# Nanobody substitutions against an RNA 2',3'-cyclic phosphodiesterase

The target is an RNA 2',3'-cyclic phosphodiesterase from Corallincola, possibly one domain of it.

Target sequence: MTNQGKRLFLALGFNRKIQRQISQYQNQFATWGSLVSTTNLHQTLAFLGQLGEEQEQQLRLWCRQISAAGFKQTCDHFGYWRKPQIIYLAPGVPPPQLLSLVTSLHQITDALGIEREQRPYQPHITLCRKVRQPPELADLAVDISFHADHFALFQSRSEATGVRYIELERWPLLGN

Starting nanobody: EVQLVESGGGLVQAGGSLRLSCVASGIIIDNHLMAWYRQPPGNERDWVATILGDEILYADSVKGRFTVSRDNAKNTLYLQMNSLEPEDTATYYCWDLRNNIWGQGTLVTVSS

Co-folded model of the target and the binder:
Amino acid sequence: MTNQGKRLFLALGFNRKIQRQISQYQNQFATWGSLVSTTNLHQTLAFLGQLGEEQEQQLRLWCRQISAAGFKQTCDHFGYWRKPQIIYLAPGVPPPQLLSLVTSLHQITDALGIEREQRPYQPHITLCRKVRQPPELADLAVDISFHADHFALFQSRSEATGVRYIELERWPLLGN
Amino acid sequence: EVQLVESGGGLVQAGGSLRLSCVASGIIIDNHLMAWYRQPPGNERDWVATILGDEILYADSVKGRFTVSRDNAKNTLYLQMNSLEPEDTATYYCWDLRNNIWGQGTLVTVSS
């Protein structure tokens, strides 16, 4: 670490059952790039960058105030983004509750002066990085569903063996 | 240049009251996430209260005794401190979280 501040993001994490299901689909891409490790699988809600201790304290305080519904997400296709060179898994139709949660988080990040992308939020789970040329993705079937019952704050830490994502705090999403 | 200037600190006996002001210049703060922090002598900064819009969060140690308010016409954030205790002795800082700007602080000393 060359910096004392933490590199942070908000995300949906996955339990071992969902991680295993995703890994089974992910493995077909092993020769096309670098697979995201099972414990690093996530769906980003908001990037935060490096925050100071007091900024992180305020972020956590306001995340605890969020009252948002849980939801089911069905991921039904793979995609590829050329610029970041990733293969990803995504829902064709994002749940409305997910979009509402992201809007609430944007209010917090905007208040903290954290700049964000101007384009609409595109939910995805990165499966493989450093993909120069993807295989044909349109013909590959996938159908993974999970229930989101919490969201969490993660630290991105660079280690000798690669990037490790460490969950710092989680907050419940409400049931019916 | 953007500045936050705290004022209203001083010496007060336990049980007394003080009202702190944080006047902003160079920016309009009326919709900003704003906070009060305090630093007791020889200690780290502690969170006191935070305001965003109409919602205010207070640290447990000050709930019921301290009140935050904002006067948008004067571009000023206030901290009303009642029932002061010696442990409230600290330098009090105003923070505009959106711009990440801190004031220089105002000292509050509560004598027993």

The site is mainly helical. One target stretch presents Glu54, Gln55, Gln57, Gln58, Leu61, Trp62 and Gln65, and another includes Ile108, Asp110, Ala111 and Leu112, followed by loop residue Gly113. Numbering is sequential along each chain, rather than by an antibody scheme.

All structures and binding effects here are evaluated by computer, without experimental measurement. Each candidate is built from and compared with the working design, the best so far.

## Thr50His

Q: How does histidine fare at binder position 50, in CDR2?

A: It scores far below the starting design. Thr50 hydrogen-bonds to target Gln58 and rests against Trp62, whereas the candidate cannot be placed reliably. The larger ring may not fit that space.

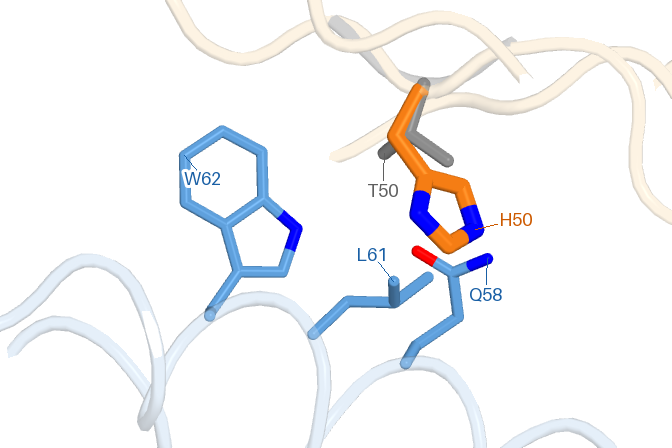
Thr50His overlaid on the earlier pose, with the old side chain gray, the new one orange and target Gln58, Leu61 and Trp62 blue. Throughout, dashed lines are the polar contacts of just the one model drawn; a bond that most other predictions lack is treated as absent in the text.

## Leu97Asn and Arg98Tyr

Q: What follows from changing these CDR3 neighbors together?

A: Predicted affinity is much lower. Leu97 lies against target Gln58 and Leu112, while Arg98 only grazes target residues 110–113. No dependable complex emerges, perhaps because polar asparagine suits the leucine's surroundings poorly, though neither substitution is isolated.

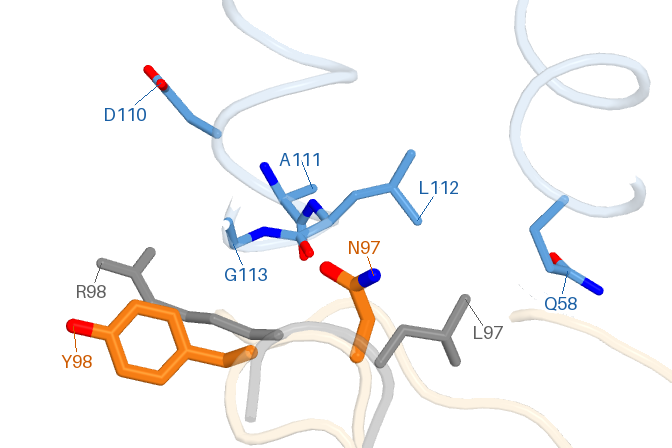
Leu97Asn and Arg98Tyr on the earlier pose, with target Gln58 and residues 110–113.

## Leu33Tyr and Arg98Thr

Q: What does a CDR1 tyrosine do alongside threonine in CDR3?

A: The pair ranks far worse. Leu33 meets a nonpolar patch of target Trp62, Ala111 and Leu112. Tyrosine might crowd it, but the candidate's placement is too uncertain to tell.

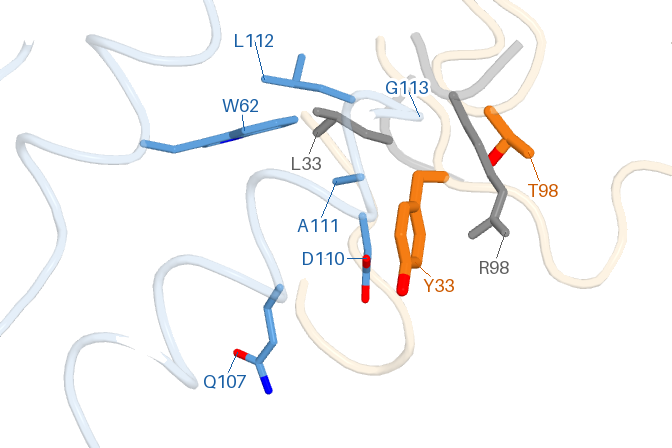
Leu33Tyr and Arg98Thr near target Trp62, Ala111 and Leu112.

## Glu55Asp and Leu57Lys

Q: How do a shorter acid and a new positive charge affect CDR2?

A: The calculation strongly disfavors them. Glu55 touches target Trp62, and Leu57 covers target Leu61, Trp62 and Gln65. The candidate finds no convincing orientation, possibly because burying lysine's charge there is costly.

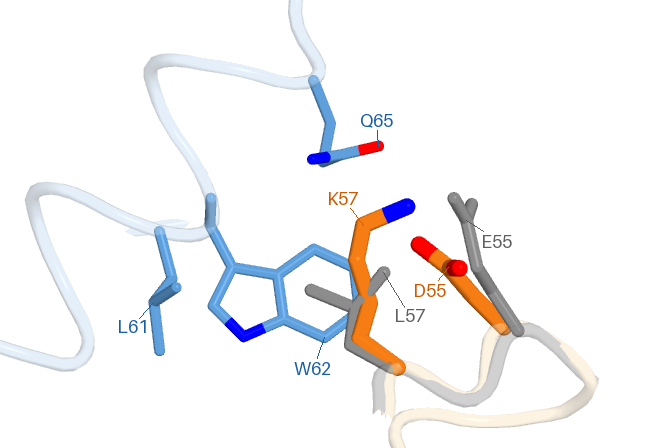
Glu55Asp and Leu57Lys on the earlier pose, with target Leu61, Trp62 and Gln65.

## Leu33Trp and Thr50Gln

Q: What happens when binder positions 33 and 50 both grow?

A: The candidate is predicted to bind far worse. Both original residues contact target Trp62, so crowding is plausible, although the new contacts cannot be assigned.

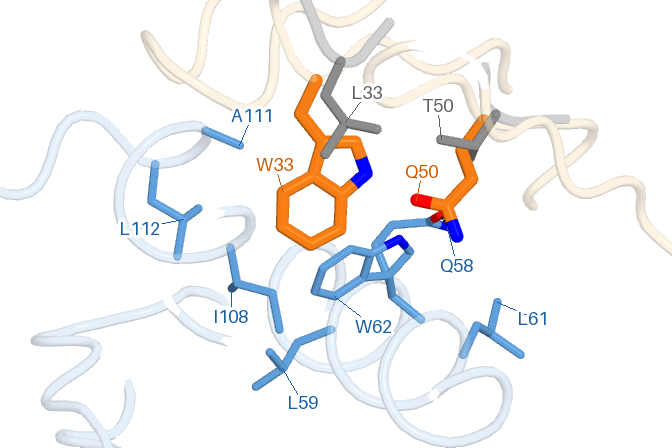
Leu33Trp and Thr50Gln near target Gln58, Trp62 and Leu112.

## Arg98Lys

Q: Does exchanging one positive CDR3 side chain for another matter?

A: Yes, it ranks better and becomes the working design. Where arginine only brushes the surface, Lys98 hydrogen-bonds to the backbone of target Asp110 and packs against Ala111. With charge unchanged, the gain probably reflects fit.

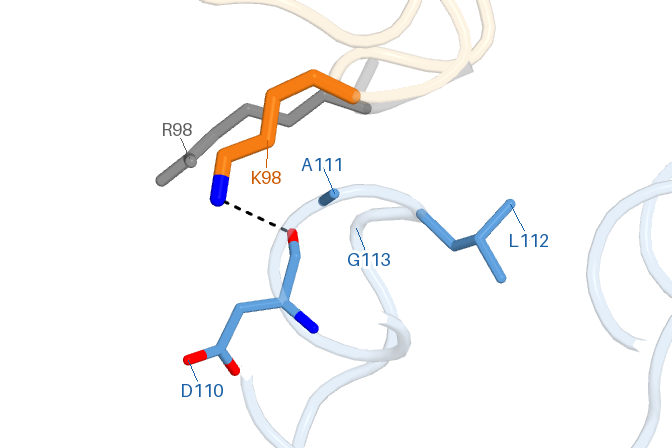
Arg98Lys beside target Asp110 and Ala111.

## Ile29Asp and Leu97Ile

Q: What comes of an acid in CDR1 and a leucine isomer in CDR3?

A: The ranking is about the same, so neither is kept. Binder position 29 has no steady target contact either way, and Ile97 still meets target Gln58 and Leu112. Binder Lys98 loses its bond to target Asp110, and binder Tyr37 its packing against target Gln57, without evident net cost.

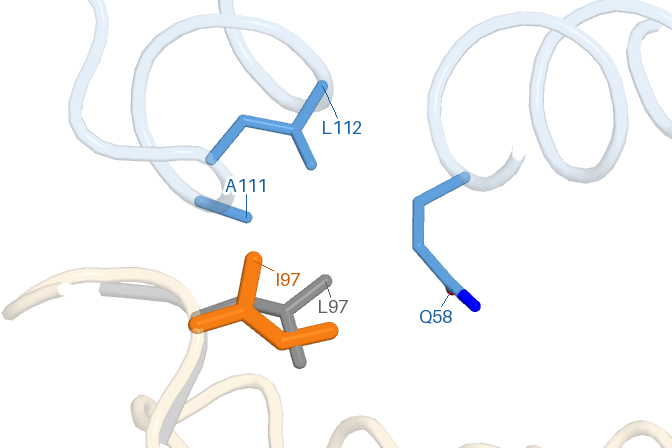
Leu97Ile beside target Gln58, Ala111 and Leu112.

## Leu57Val

Q: How does a shorter hydrophobic residue perform in CDR2?

A: It scores below the working design. Val57 keeps target Leu61 and Trp62 but loses Gln65, suggesting that reach along this helix matters.

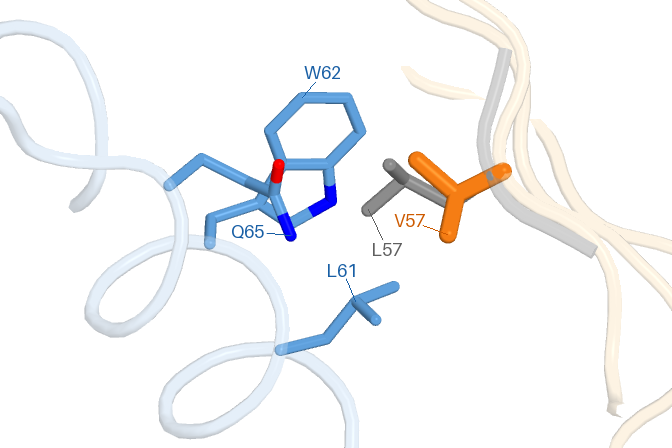
Leu57Val facing target Leu61, Trp62 and Gln65.

## Leu33Phe and Lys98Leu

Q: What is the effect of an aromatic ring at binder position 33 and leucine at 98?

A: Predicted affinity is far lower, and no trustworthy arrangement appears. Leucine's side chain cannot replace lysine's hydrogen bond to target Asp110, and phenylalanine may crowd target Trp62. Either could contribute.

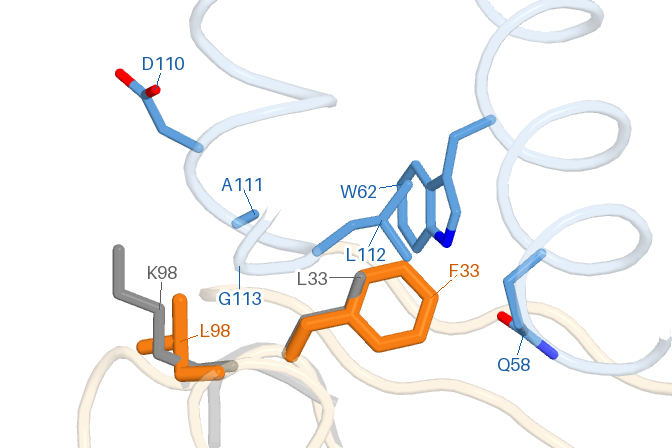
Leu33Phe and Lys98Leu on the earlier pose, with target Trp62, Asp110 and Ala111.

## Leu33Ala and Leu97Gly

Q: What happens when both binder leucines are cut back?

A: The calculation favors the pair, and both are carried forward. Ala33 gives up target Trp62, keeps Ala111 and Leu112, and forms a backbone-to-backbone hydrogen bond with Ala111. Gly97 only skims the target. Binder Leu52 now reaches target Ile108, binder Trp95 reaches target Leu112, and binder Glu44 no longer sits near the like-charged target Glu53. Less bulk may let the nanobody settle more snugly, though the credit cannot be divided.

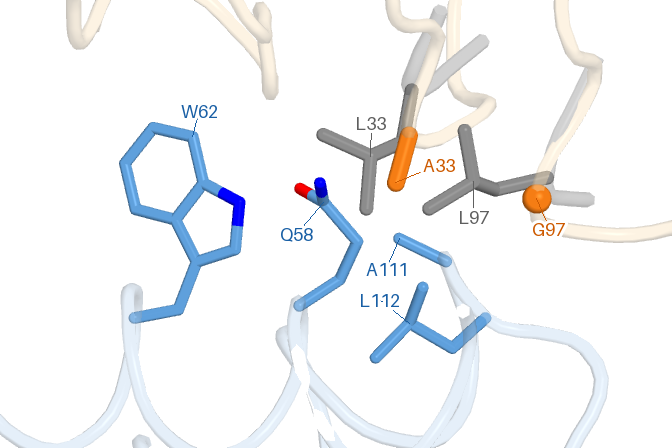
Leu33Ala and Leu97Gly near target Gln58, Trp62, Ala111 and Leu112.

## Ala33Ser and Glu55Met

Q: How do a CDR1 hydroxyl and a CDR2 methionine fare?

A: They score about level with the working design, which stays. Ser33 adds a hydrogen bond to target Trp62 and Met55 adds contact with target Gln65, but binder Leu52 loses target Ile108. These changes may offset each other.

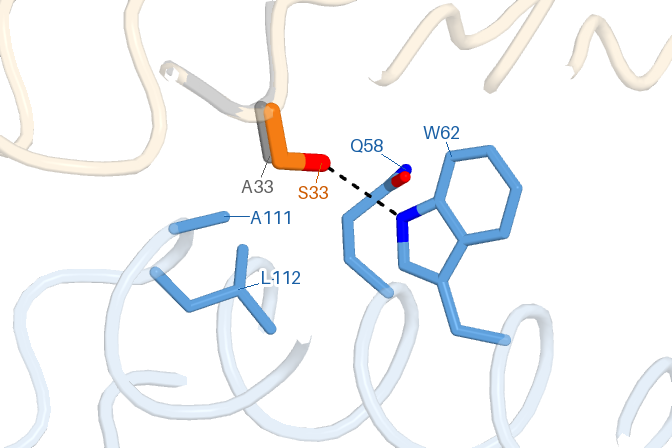
Ala33Ser beside target Trp62, Ala111 and Leu112.

## Asn31Phe and Ala33Tyr

Q: What do two aromatic substitutions in CDR1 bring?

A: This candidate ranks worse. Phe31 loses asparagine's faint contact with target Ala111. Tyr33 hydrogen-bonds to target Gln58 and Trp62 but forfeits the backbone bond to Ala111. Binder Thr50, Leu52 and Leu57 lose packing against target Gln58, Ile108 and Leu61, respectively, as though the added bulk props the surfaces apart.

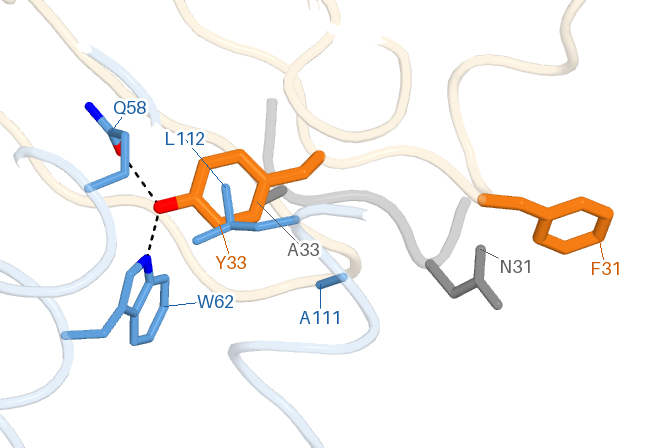
Asn31Phe and Ala33Tyr with target Gln58, Trp62 and Ala111.

## Glu55Ile and Leu57Trp

Q: Does a more hydrophobic CDR2 alter the prediction?

A: Predicted affinity is roughly unchanged, and neither substitution is adopted. Both positions keep their partners, and Trp57 adds a hydrogen bond to target Gln58. Other changes are mixed: binder Gly97 gains a bond to target Gln55, for example, while binder Lys98 loses its bond to target Asp110.

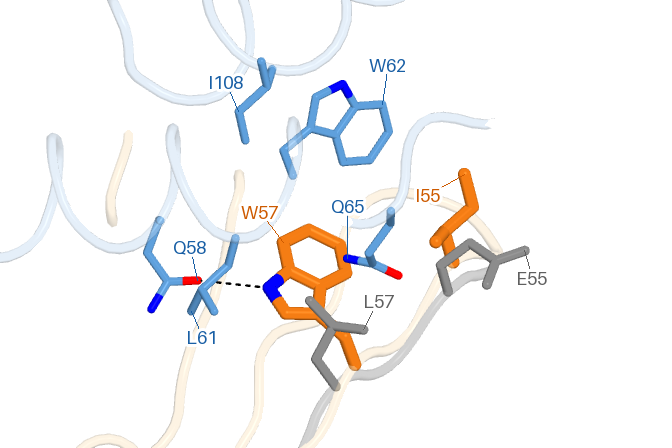
Glu55Ile and Leu57Trp near target Gln58, Leu61, Trp62 and Gln65.

## Leu57Ser and Lys98Asn

Q: How do smaller, neutral polar residues perform at these binder positions?

A: They score far below the working design, with no reliable binding geometry. Serine probably cannot cover target Leu61, Trp62 and Gln65 as leucine does, and asparagine may not reproduce lysine's contacts with target Asp110 and Ala111.

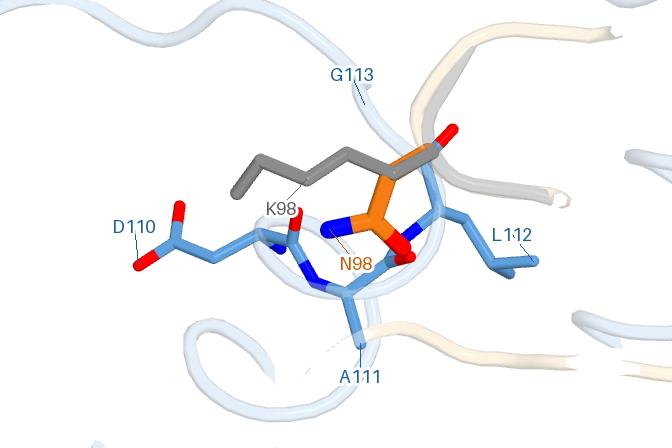
Lys98Asn on the earlier pose, with target residues 110–113.

## Asn100Gly

Q: What does removing this CDR3 side chain do?

A: The candidate ranks about equally, so Asn100 stays. Asparagine hardly meets target Gln55 and glycine has no steady contact, so there seems little to lose.

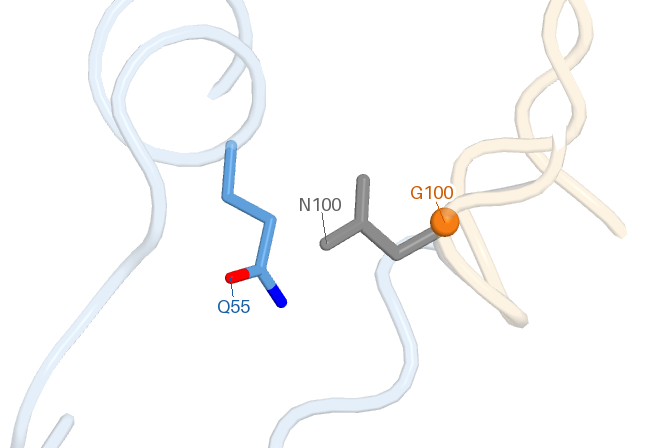
Asn100Gly near target Gln55.

## Thr50Ser and Lys98Tyr

Q: What results from serine in CDR2 with tyrosine in CDR3?

A: The pair is predicted to bind better and joins the working design. Ser50 stops packing against target Gln58 but retains that hydrogen bond and the Trp62 contact. Tyr98 trades lysine's bonds to target Asp110 and Ala111 for packing against Gly113. Target Gln55 gains a hydrogen bond from binder Gly97's backbone and contact with binder Asn100. CDR3 may be seated better, but neither substitution can be credited alone.

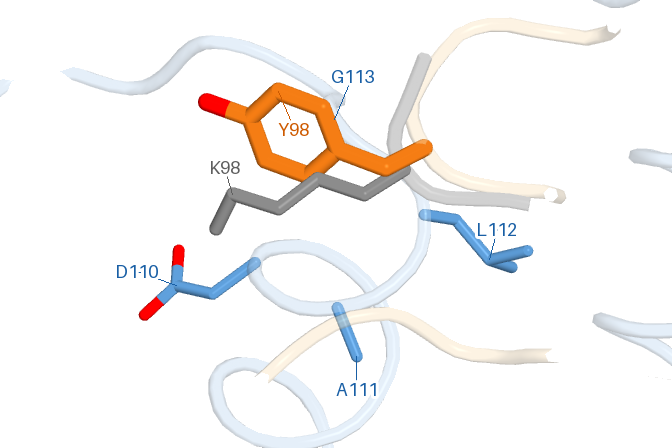
Lys98Tyr beside target residues 110–113.

## His32Phe and Tyr98Leu

Q: How does phenylalanine in CDR1 combine with leucine in CDR3?

A: The combination is heavily disfavored by the calculation and is dropped. His32 lightly touches target Ala111, and Tyr98 lies against target Gly113. With the candidate's position unresolved, the contacts do not explain so large a fall.

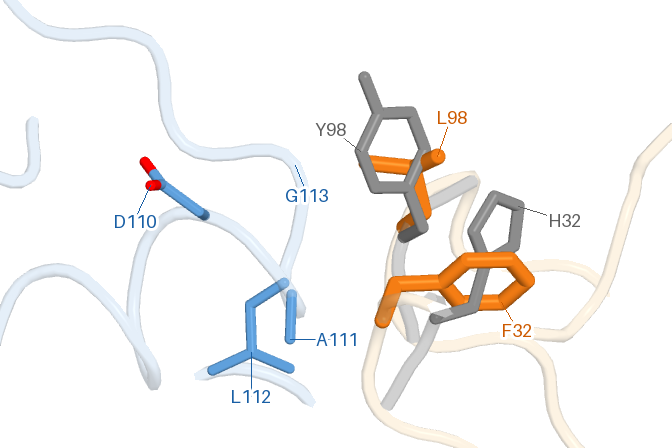
His32Phe and Tyr98Leu on the earlier pose, with target residues 110–113.

## What this target wants from a binder

The best design carries Leu33Ala, Thr50Ser, Leu97Gly and Arg98Tyr. It ranks far better than the start, with a confidently predicted interface.

Final sequence: EVQLVESGGGLVQAGGSLRLSCVASGIIIDNHAMAWYRQPPGNERDWVASILGDEILYADSVKGRFTVSRDNAKNTLYLQMNSLEPEDTATYYCWDGYNNIWGQGTLVTVSS

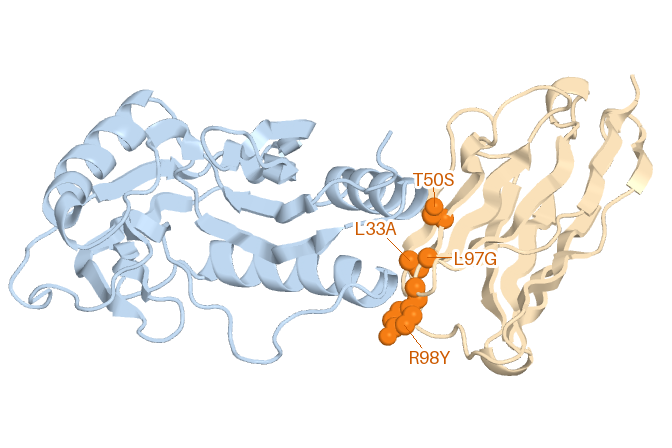
The final complex, with the target pale blue, the binder pale orange and side chains differing from the start as orange spheres.

The predictions favor small residues at binder positions 33 and 97 together, with their backbones hydrogen-bonding to target Ala111 and Gln55. At binder position 50 they favor a small hydroxyl side chain bonded to target Gln58.

Larger residues surround these. Binder Trp47, Leu52 and Leu57 cover the hydrophobic patch of target Leu61, Trp62 and Ile108, and position 57 appears to need enough length to reach target Gln65. Binder Tyr37, Trp95 and Trp102, never varied, gather around target Glu54. At binder position 98, lysine outranks arginine, and tyrosine is favored alongside Ser50, Ala33 and Gly97, though not in the earlier pairing with Asn97.

The calculations argue directly against binder His50 and Val57. Evidence from paired substitutions also discourages aromatic rings at 33, lysine or serine at 57, and leucine, threonine or asparagine at 98. Overall, the predictions appear to reward close fit more than added bulk or extra side-chain hydrogen bonds.